Biochemist: What surface does this 91-residue minibinder cover on its target, the signal recognition particle 19 kDa protein of Haloarcula marismortui?

Target: MVENVIWPAALDANRSRSDGRRVSLDLAVENPTVDEIAKAVQQVGYDAVIERDKTYPREYEGRGRVVVKDADDATKSDLLGAVAAYMQALRE

Starting binder: NRVDFDGLSLRLIFELPDGKEITLIAIFREDRLVNVIVRFDGRFRFYFEMRLPEEVVSLEEAIEQIVEEVARRRPDFDFDGAKLRIEDIKQ

Predicted structure:
């Protein structure tokens, strides 16, 4: 089953790939928030649930995570790229 | 009718004859790069990046290039008979 969770670290320009970033720096944003991620997920085409009390295992401070509903028909790579690109557009 | 694409972010909504929609979210970047998010009937389908040919100088030409690239990557996406509506994603 394709993982349906997006952690802020996956999209974070301040994280290395070994620290959890899963998109290129060209697509990453600094300090992404779960509210931004959830909005982008919804605009891409999925329902999103914010879980604010979750902490990414490689981080000490909890920034939450976003659960993407019913995304089993998308590759994780494409989904993350789309979410990142949309978030960058909204910050510009 | 030259357009500076940098910073432009558009939702291109193609209403098909059967009432379903293809939505292309086109995010124009520096150096003629475009990030494209493809939705069909409300669902995300795929994401890709492309560069606009240097001779493309109008929004109409840019949209034609993006539509052609979608169809090339996914031939089952058929834009015939579609009516286009354009929205700015920041407005």
């Amino acid at each position: 089953m394709v993982e349906n969770v997006i952690w802020p670290a996956a999209l974070d320009a301040n994280r290395s790939r070994s620290d959890g970033r899963r998109v290129s720096l060209d697509l990453a944003v600094e300090n992404p928030t779960v509210d931004e991620i959830a909005k982008a997920v919804q605009q891409v085409g999925y329902d999103a649930v914010i879980e604010r009390d979750k902490t990414y295992p490689r981080e000490y401070e909890g920034r939450g995570r976003v659960v993407v509903k019913d995304a089993d028909d998308a590759t994780k790579s494409d989904l993350l790229g789309a979410v990142a690109a949309y978030m960058q557009a909204l910050r510009e | 009718n030259r357009v500076d694409f940098d910073g432009l972010s558009l939702r291109l909504i193609f209403e098909l004859p059967d009432g379903k929609e293809i939505t292309l979210i086109a995010i124009f970047r520096e150096d003629r790069l475009v990030n494209v998010i493809v939705r069909f009937d409300g669902r995300f389908r795929f994401y890709f990046e492309m560069r606009l040919p240097e001779e493309v100088v109008s929004l109409e030409e840019a949209i034609e290039q993006i539509v052609e690239e979608v169809a090339r990557r996914r031939p089952d996406f058929d834009f015939d008979g579609a009516k286009l509506r354009i929205e700015d994603i920041k407005q």

Structural biologist: Its four strands cover the target helix bearing Ala82, Ala85, Tyr86 and Ala89, plus a neighbouring helix end and loop around Val44 and Tyr46. All structures and outcomes here are computed, with no experimental check.

Biochemist: The first trial puts serine in place of binder Arg39 and lysine in place of Phe46. Is binding more or less avid?

Structural biologist: Arg39 hydrogen-bonds to the target's Gln43 backbone and rests against Val44; Phe46 grazes target Asp78. Predicted binding looks unchanged, so the starting design remains the template, the best so far, on which each trial builds. Ser39 loses the hydrogen bond while Lys46 salt-bridges to target Asp78, possibly compensating.

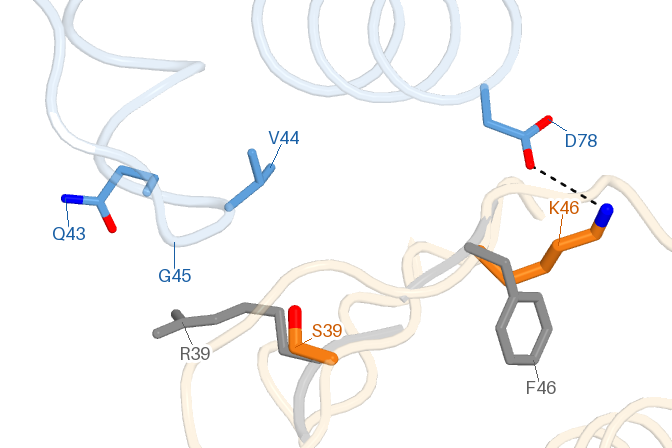
Serine replaces Arg39 and lysine replaces Phe46 near target Gln43, Val44 and Asp78, with old side chains gray, new ones orange and target residues blue. Each close-up shows one of several predicted models, with close polar atoms joined by dashes; the description keeps to bonds found in a majority of the models.

Biochemist: Where does the binder stand with lysine in place of Arg29 and leucine in place of Phe44?

Structural biologist: Arg29 bonds with target Ala85, Gln88 and Glu92; Phe44 nestles among target Val44, Tyr46, Ala74, Asp78, Leu79 and Ala82. The variant is predicted ahead and becomes the template. Lys29 keeps only the Gln88 hydrogen bond, while Leu44 retains most of the packing and adds backbone hydrogen bonds to target Val44 and Tyr46. Leucine may let the strand settle closer, though either mutation could be responsible.

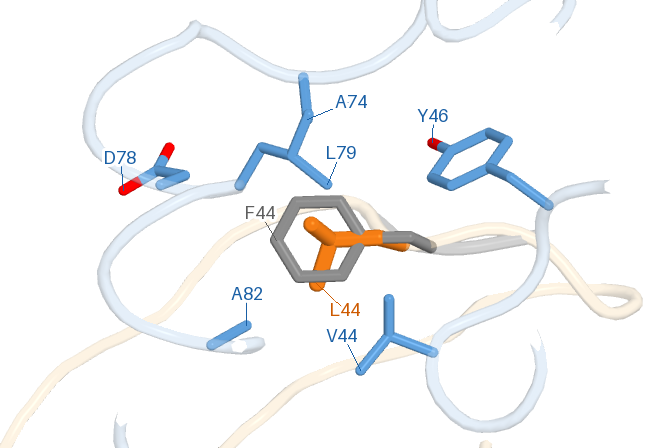
Leucine replaces Phe44 among target Val44, Tyr46, Leu79 and Ala82.

Biochemist: What is the impact of tyrosine in place of Ile25 and tryptophan in place of Arg43?

Structural biologist: Ile25 lies against target Tyr86; Arg43 contacts target Tyr46, the Asp70 backbone and, through a salt bridge, Asp73. Computed binding strength falls sharply. No reliable binding arrangement emerges, so crowding and lost charge pairing are only guesses.

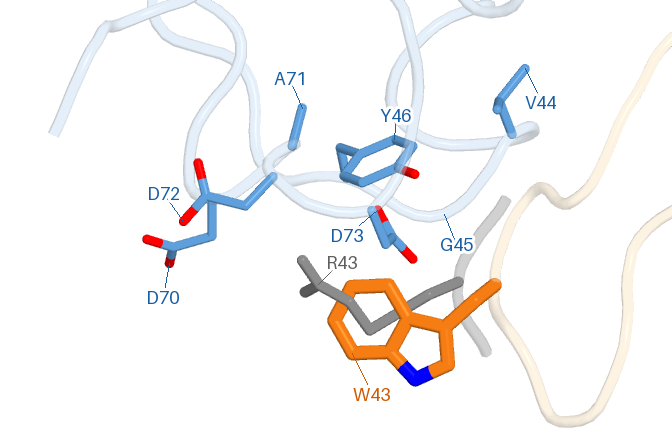
Tryptophan replaces Arg43 near target Tyr46, Asp70 and Asp73.

Biochemist: Does glycine in place of Ser9, with proline in place of Glu30, disrupt or promote association?

Structural biologist: Ser9 brushes target Ala89, and Glu30 makes no lasting contact. Modelled association is disrupted. Neither new residue engages the target, and binder Tyr47 leaves target Ala85. Glycine and proline both tend to destabilize strands, a plausible cause.

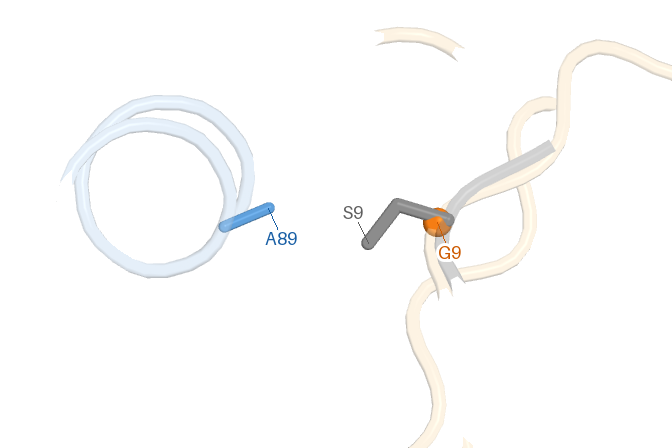
Glycine replaces Ser9 near target Ala89.

Biochemist: Imagine the template with glutamine in place of Gly42. How does affinity compare?

Structural biologist: This loop glycine skims target Val44 and Gly45. Expected affinity is comparable, and the template stays. Glutamine skims the same residues, apparently adding little.

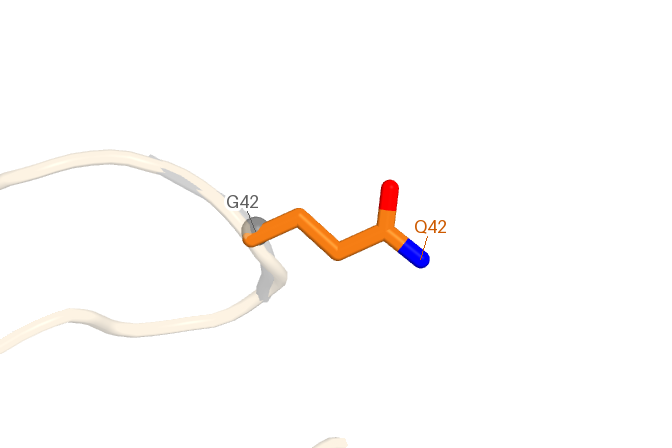
Glutamine replaces binder Gly42.

Biochemist: Is binding better or worse with phenylalanine in place of Ile37 and isoleucine in place of Tyr47?

Structural biologist: Ile37 sits against target Val44, Ala82 and Tyr86; Tyr47 covers target Leu27, Asp78, Gly81, Ala82 and Ala85. Far worse, by prediction. The complex is too uncertain to read contacts from, but either shape change might spoil this central fit.

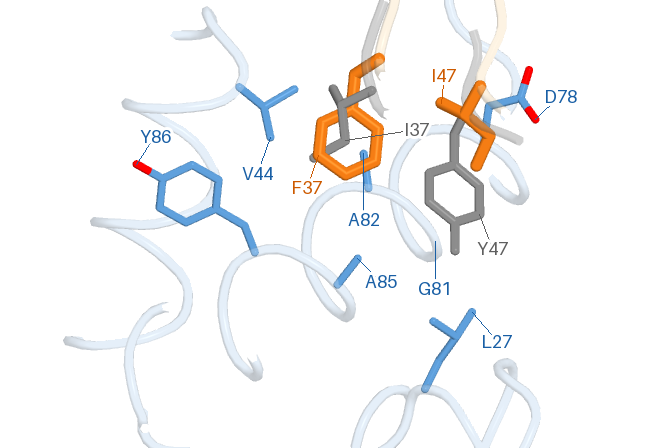
Phenylalanine replaces Ile37 and isoleucine replaces Tyr47 near target Val44, Gly81, Ala82 and Tyr86.

Biochemist: With histidine in place of Gly7 and tryptophan in place of Ile89, is binding more or less avid?

Structural biologist: Gly7 hardly reaches target Glu92, and Ile89 leans on target Tyr86. Less avid, the prediction suggests. His7 hydrogen-bonds to target Glu92 and Trp89 spreads over target Tyr86, Ala89 and Leu90, but binder Arg11 and Ile25 lose Tyr86. The new contacts may displace more useful ones.

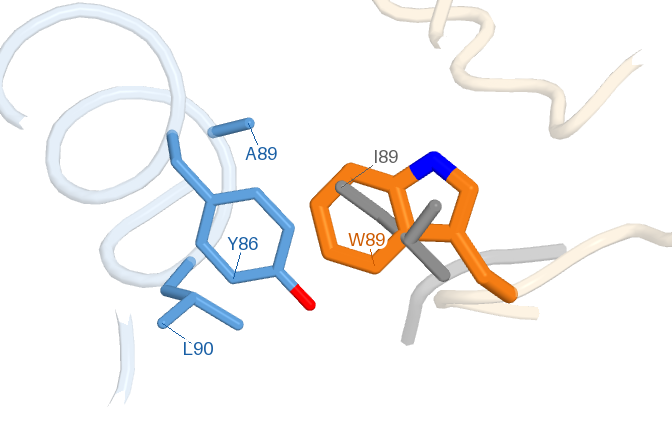
Tryptophan replaces Ile89 beside target Tyr86, Ala89 and Leu90.

Biochemist: Where does aspartate in place of Arg39 leave the binder?

Structural biologist: Arg39 holds the target's Gln43 backbone and Val44. The variant is predicted level with the template, which stays. Aspartate makes only glancing contact, while binder Arg11 picks up that backbone, perhaps explaining why charge reversal is tolerated.

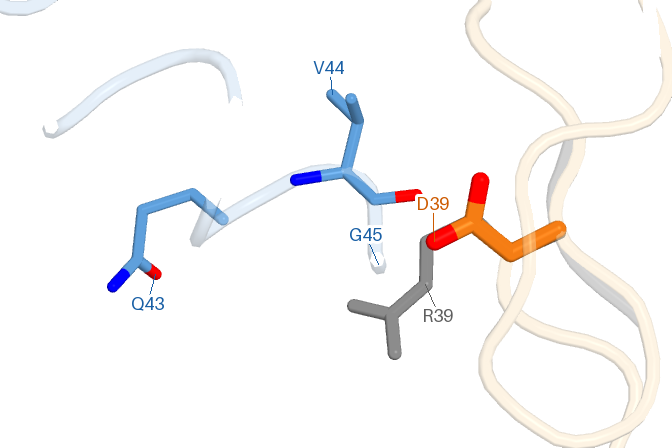
Aspartate replaces Arg39 near target Gln43, Val44 and Gly45.

Biochemist: What is the effect of methionine in place of Arg11 and histidine in place of Lys90?

Structural biologist: Arg11 hydrogen-bonds to target Gln43 and Tyr86, and Lys90 to the backbone of target Ala89 and Glu92. Computed strength is about the same, so neither is kept. Met11 loses its hydrogen bonds and His90 keeps the one to Ala89, suggesting the lost bonds are dispensable here.

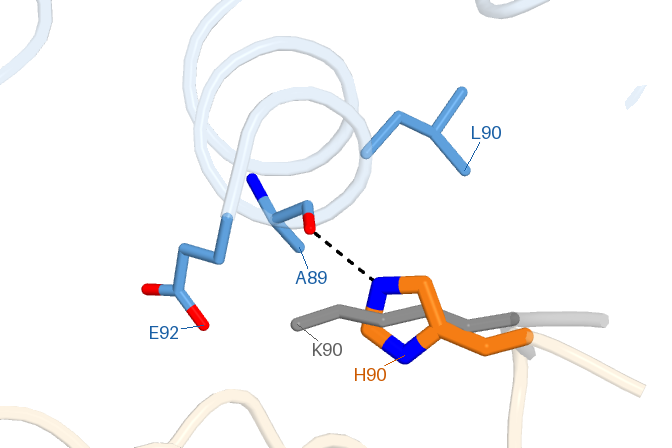
Histidine replaces Lys90 near target Ala89, Leu90 and Glu92.

Biochemist: Does tyrosine in place of Leu44 promote or disrupt association?

Structural biologist: Leu44 fits among target Tyr46, Ala74, Leu79 and Ala82. Predicted association is severely disrupted. Tyrosine rests only on target Val44 and Tyr46, without the backbone hydrogen bonds, and binder Arg43 loses its grip on target Asp70 and Asp73. A larger, hydroxyl-tipped side chain probably cannot settle into this nonpolar pocket.

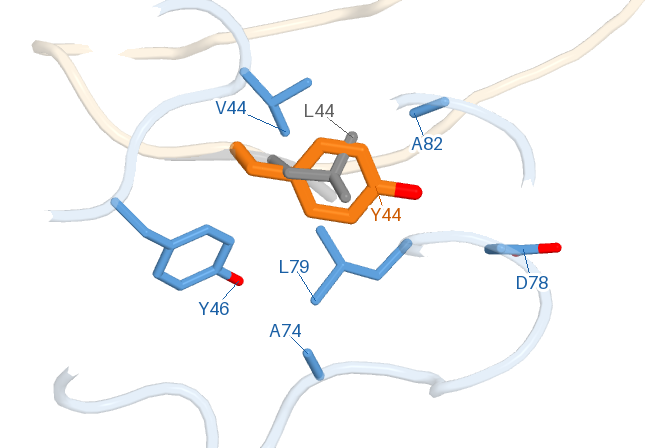
Tyrosine replaces Leu44 near target Val44, Tyr46, Ala74 and Leu79.

Biochemist: Picture phenylalanine in place of Tyr47. How does affinity compare?

Structural biologist: Tyr47 spans target Leu27 and the helix face from Asp78 to Ala85. Modelled affinity is higher, making this the template. Phenylalanine covers the same residues, while binder Lys29 switches from target Gln88 to the Asp26 backbone. This largely nonpolar patch probably suits a ring with no hydroxyl to bury.

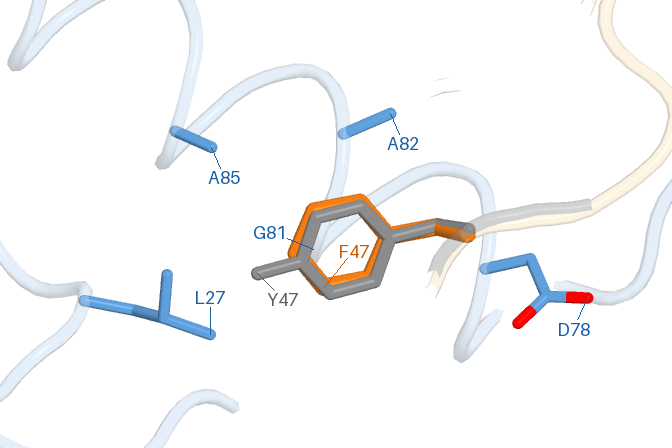
Phenylalanine replaces Tyr47 against target Leu27, Gly81, Ala82 and Ala85.

Biochemist: Is binding better or worse with asparagine in place of Arg45 and threonine in place of Phe47?

Structural biologist: Arg45 grazes target Asp73 and Asp78; Phe47 covers the patch just described. It is predicted to be much worse. Thr47 hydrogen-bonds to target Asp78 but packs only against Ala82. Losing the ring's coverage is a likely cause, though not an isolated one.

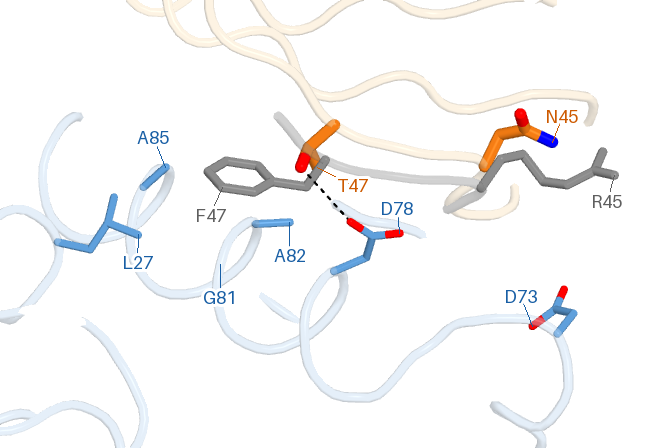
Asparagine replaces Arg45 and threonine replaces Phe47 near target Asp73, Asp78 and Ala82.

Biochemist: Is binding more or less avid with glutamine in place of Arg39?

Structural biologist: Arg39 still meets target Gln43 and Val44. Neither, by prediction, so the template stands. Gln39 hydrogen-bonds to both backbones, but binder Ile37 loses target Tyr86, perhaps cancelling the gain.

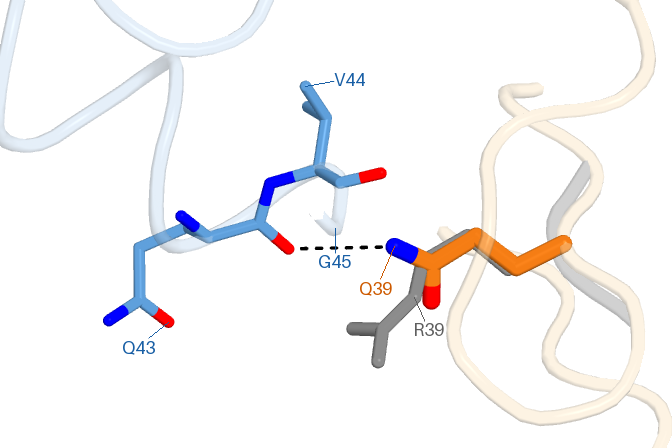
Glutamine replaces Arg39 near target Gln43, Val44 and Gly45.

Biochemist: Where does the binder stand with only histidine in place of Lys90?

Structural biologist: In this template, Lys90 just brushes target Ala89 and Glu92. The variant falls behind in predicted binding. His90 engages target Leu90, while binder Lys29 loses target Asp26 and binder Arg43 loses a salt bridge to target Asp72. The binder may shift; the earlier neutral result with histidine suggests that context matters.

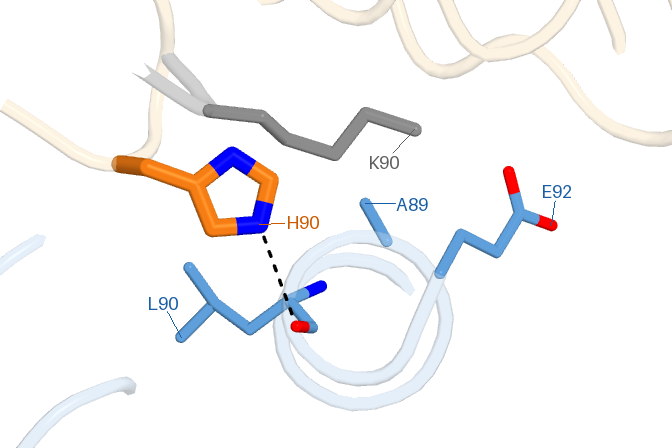
Histidine replaces Lys90 beside target Ala89, Leu90 and Glu92.

Biochemist: What is the impact of tyrosine in place of both Gly7 and Lys90?

Structural biologist: Both lightly touch target Glu92, and Lys90 also Ala89. Computed strength drops steeply. Neither tyrosine holds the target, binder Arg11 and Ile25 lose target Tyr86, and binder Ile27 loses target Ala85. The added bulk may reposition the sheet.

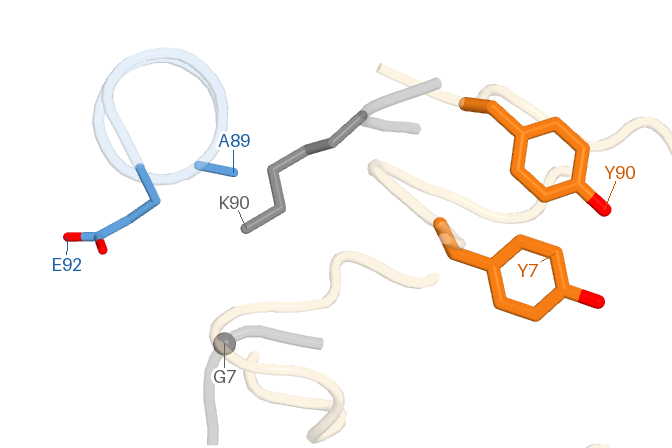
Tyrosines replace Gly7 and Lys90, shown with target Ala89 and Glu92.

Biochemist: Does alanine in place of Ser9, with glutamine in place of Arg39, disrupt or promote association?

Structural biologist: Ser9 skims target Ala89; Arg39 contacts target Gln43 and Val44. Predicted association is promoted, and both are kept. Gln39 again bonds to both backbones, while Ala9 still only skims Ala89. Glutamine alone is neutral, which points to alanine or the pairing. Alanine may suit its nonpolar neighbour, but its contacts do not explain the gain.

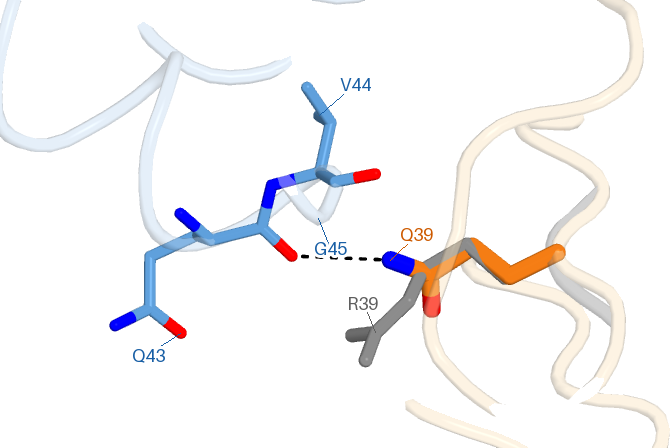
Glutamine replaces Arg39 beside target Gln43, Val44 and Gly45.

Biochemist: Which design is best overall?

Structural biologist: That last one, carrying Ala9, Lys29, Gln39, Leu44 and Phe47. It is predicted to bind far better than the start, with a confidently modelled interface.

Final binder: NRVDFDGLALRLIFELPDGKEITLIAIFKEDRLVNVIVQFDGRLRFFFEMRLPEEVVSLEEAIEQIVEEVARRRPDFDFDGAKLRIEDIKQ

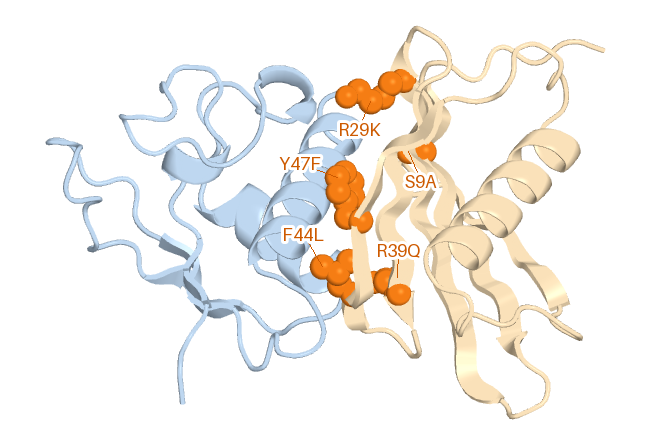
The final complex shows the target in pale blue, the binder in pale orange and the mutated side chains as orange spheres.

Biochemist: So what does this target want from a binder?

Structural biologist: The predictions favor a closely fitted nonpolar centre: leucine at binder position 44 in the pocket by target Tyr46 and Leu79, phenylalanine at 47 over target Gly81 and Ala82, and isoleucines retained at 25, 27, 37 and 89 along the target helix. At the rim, binder Arg43 pairs with the target's acidic loop, position 39 accepts varied polar side chains, and alanine at 9 is favored alongside Gln39.

They disfavor tyrosine at binder position 44 and histidine alone at 90. Less certainly, since these mutations come in pairs, they discourage removing the ring at 47, putting glycine or proline into strands, and adding bulky aromatics at 7, 25, 37, 43, 89 or 90.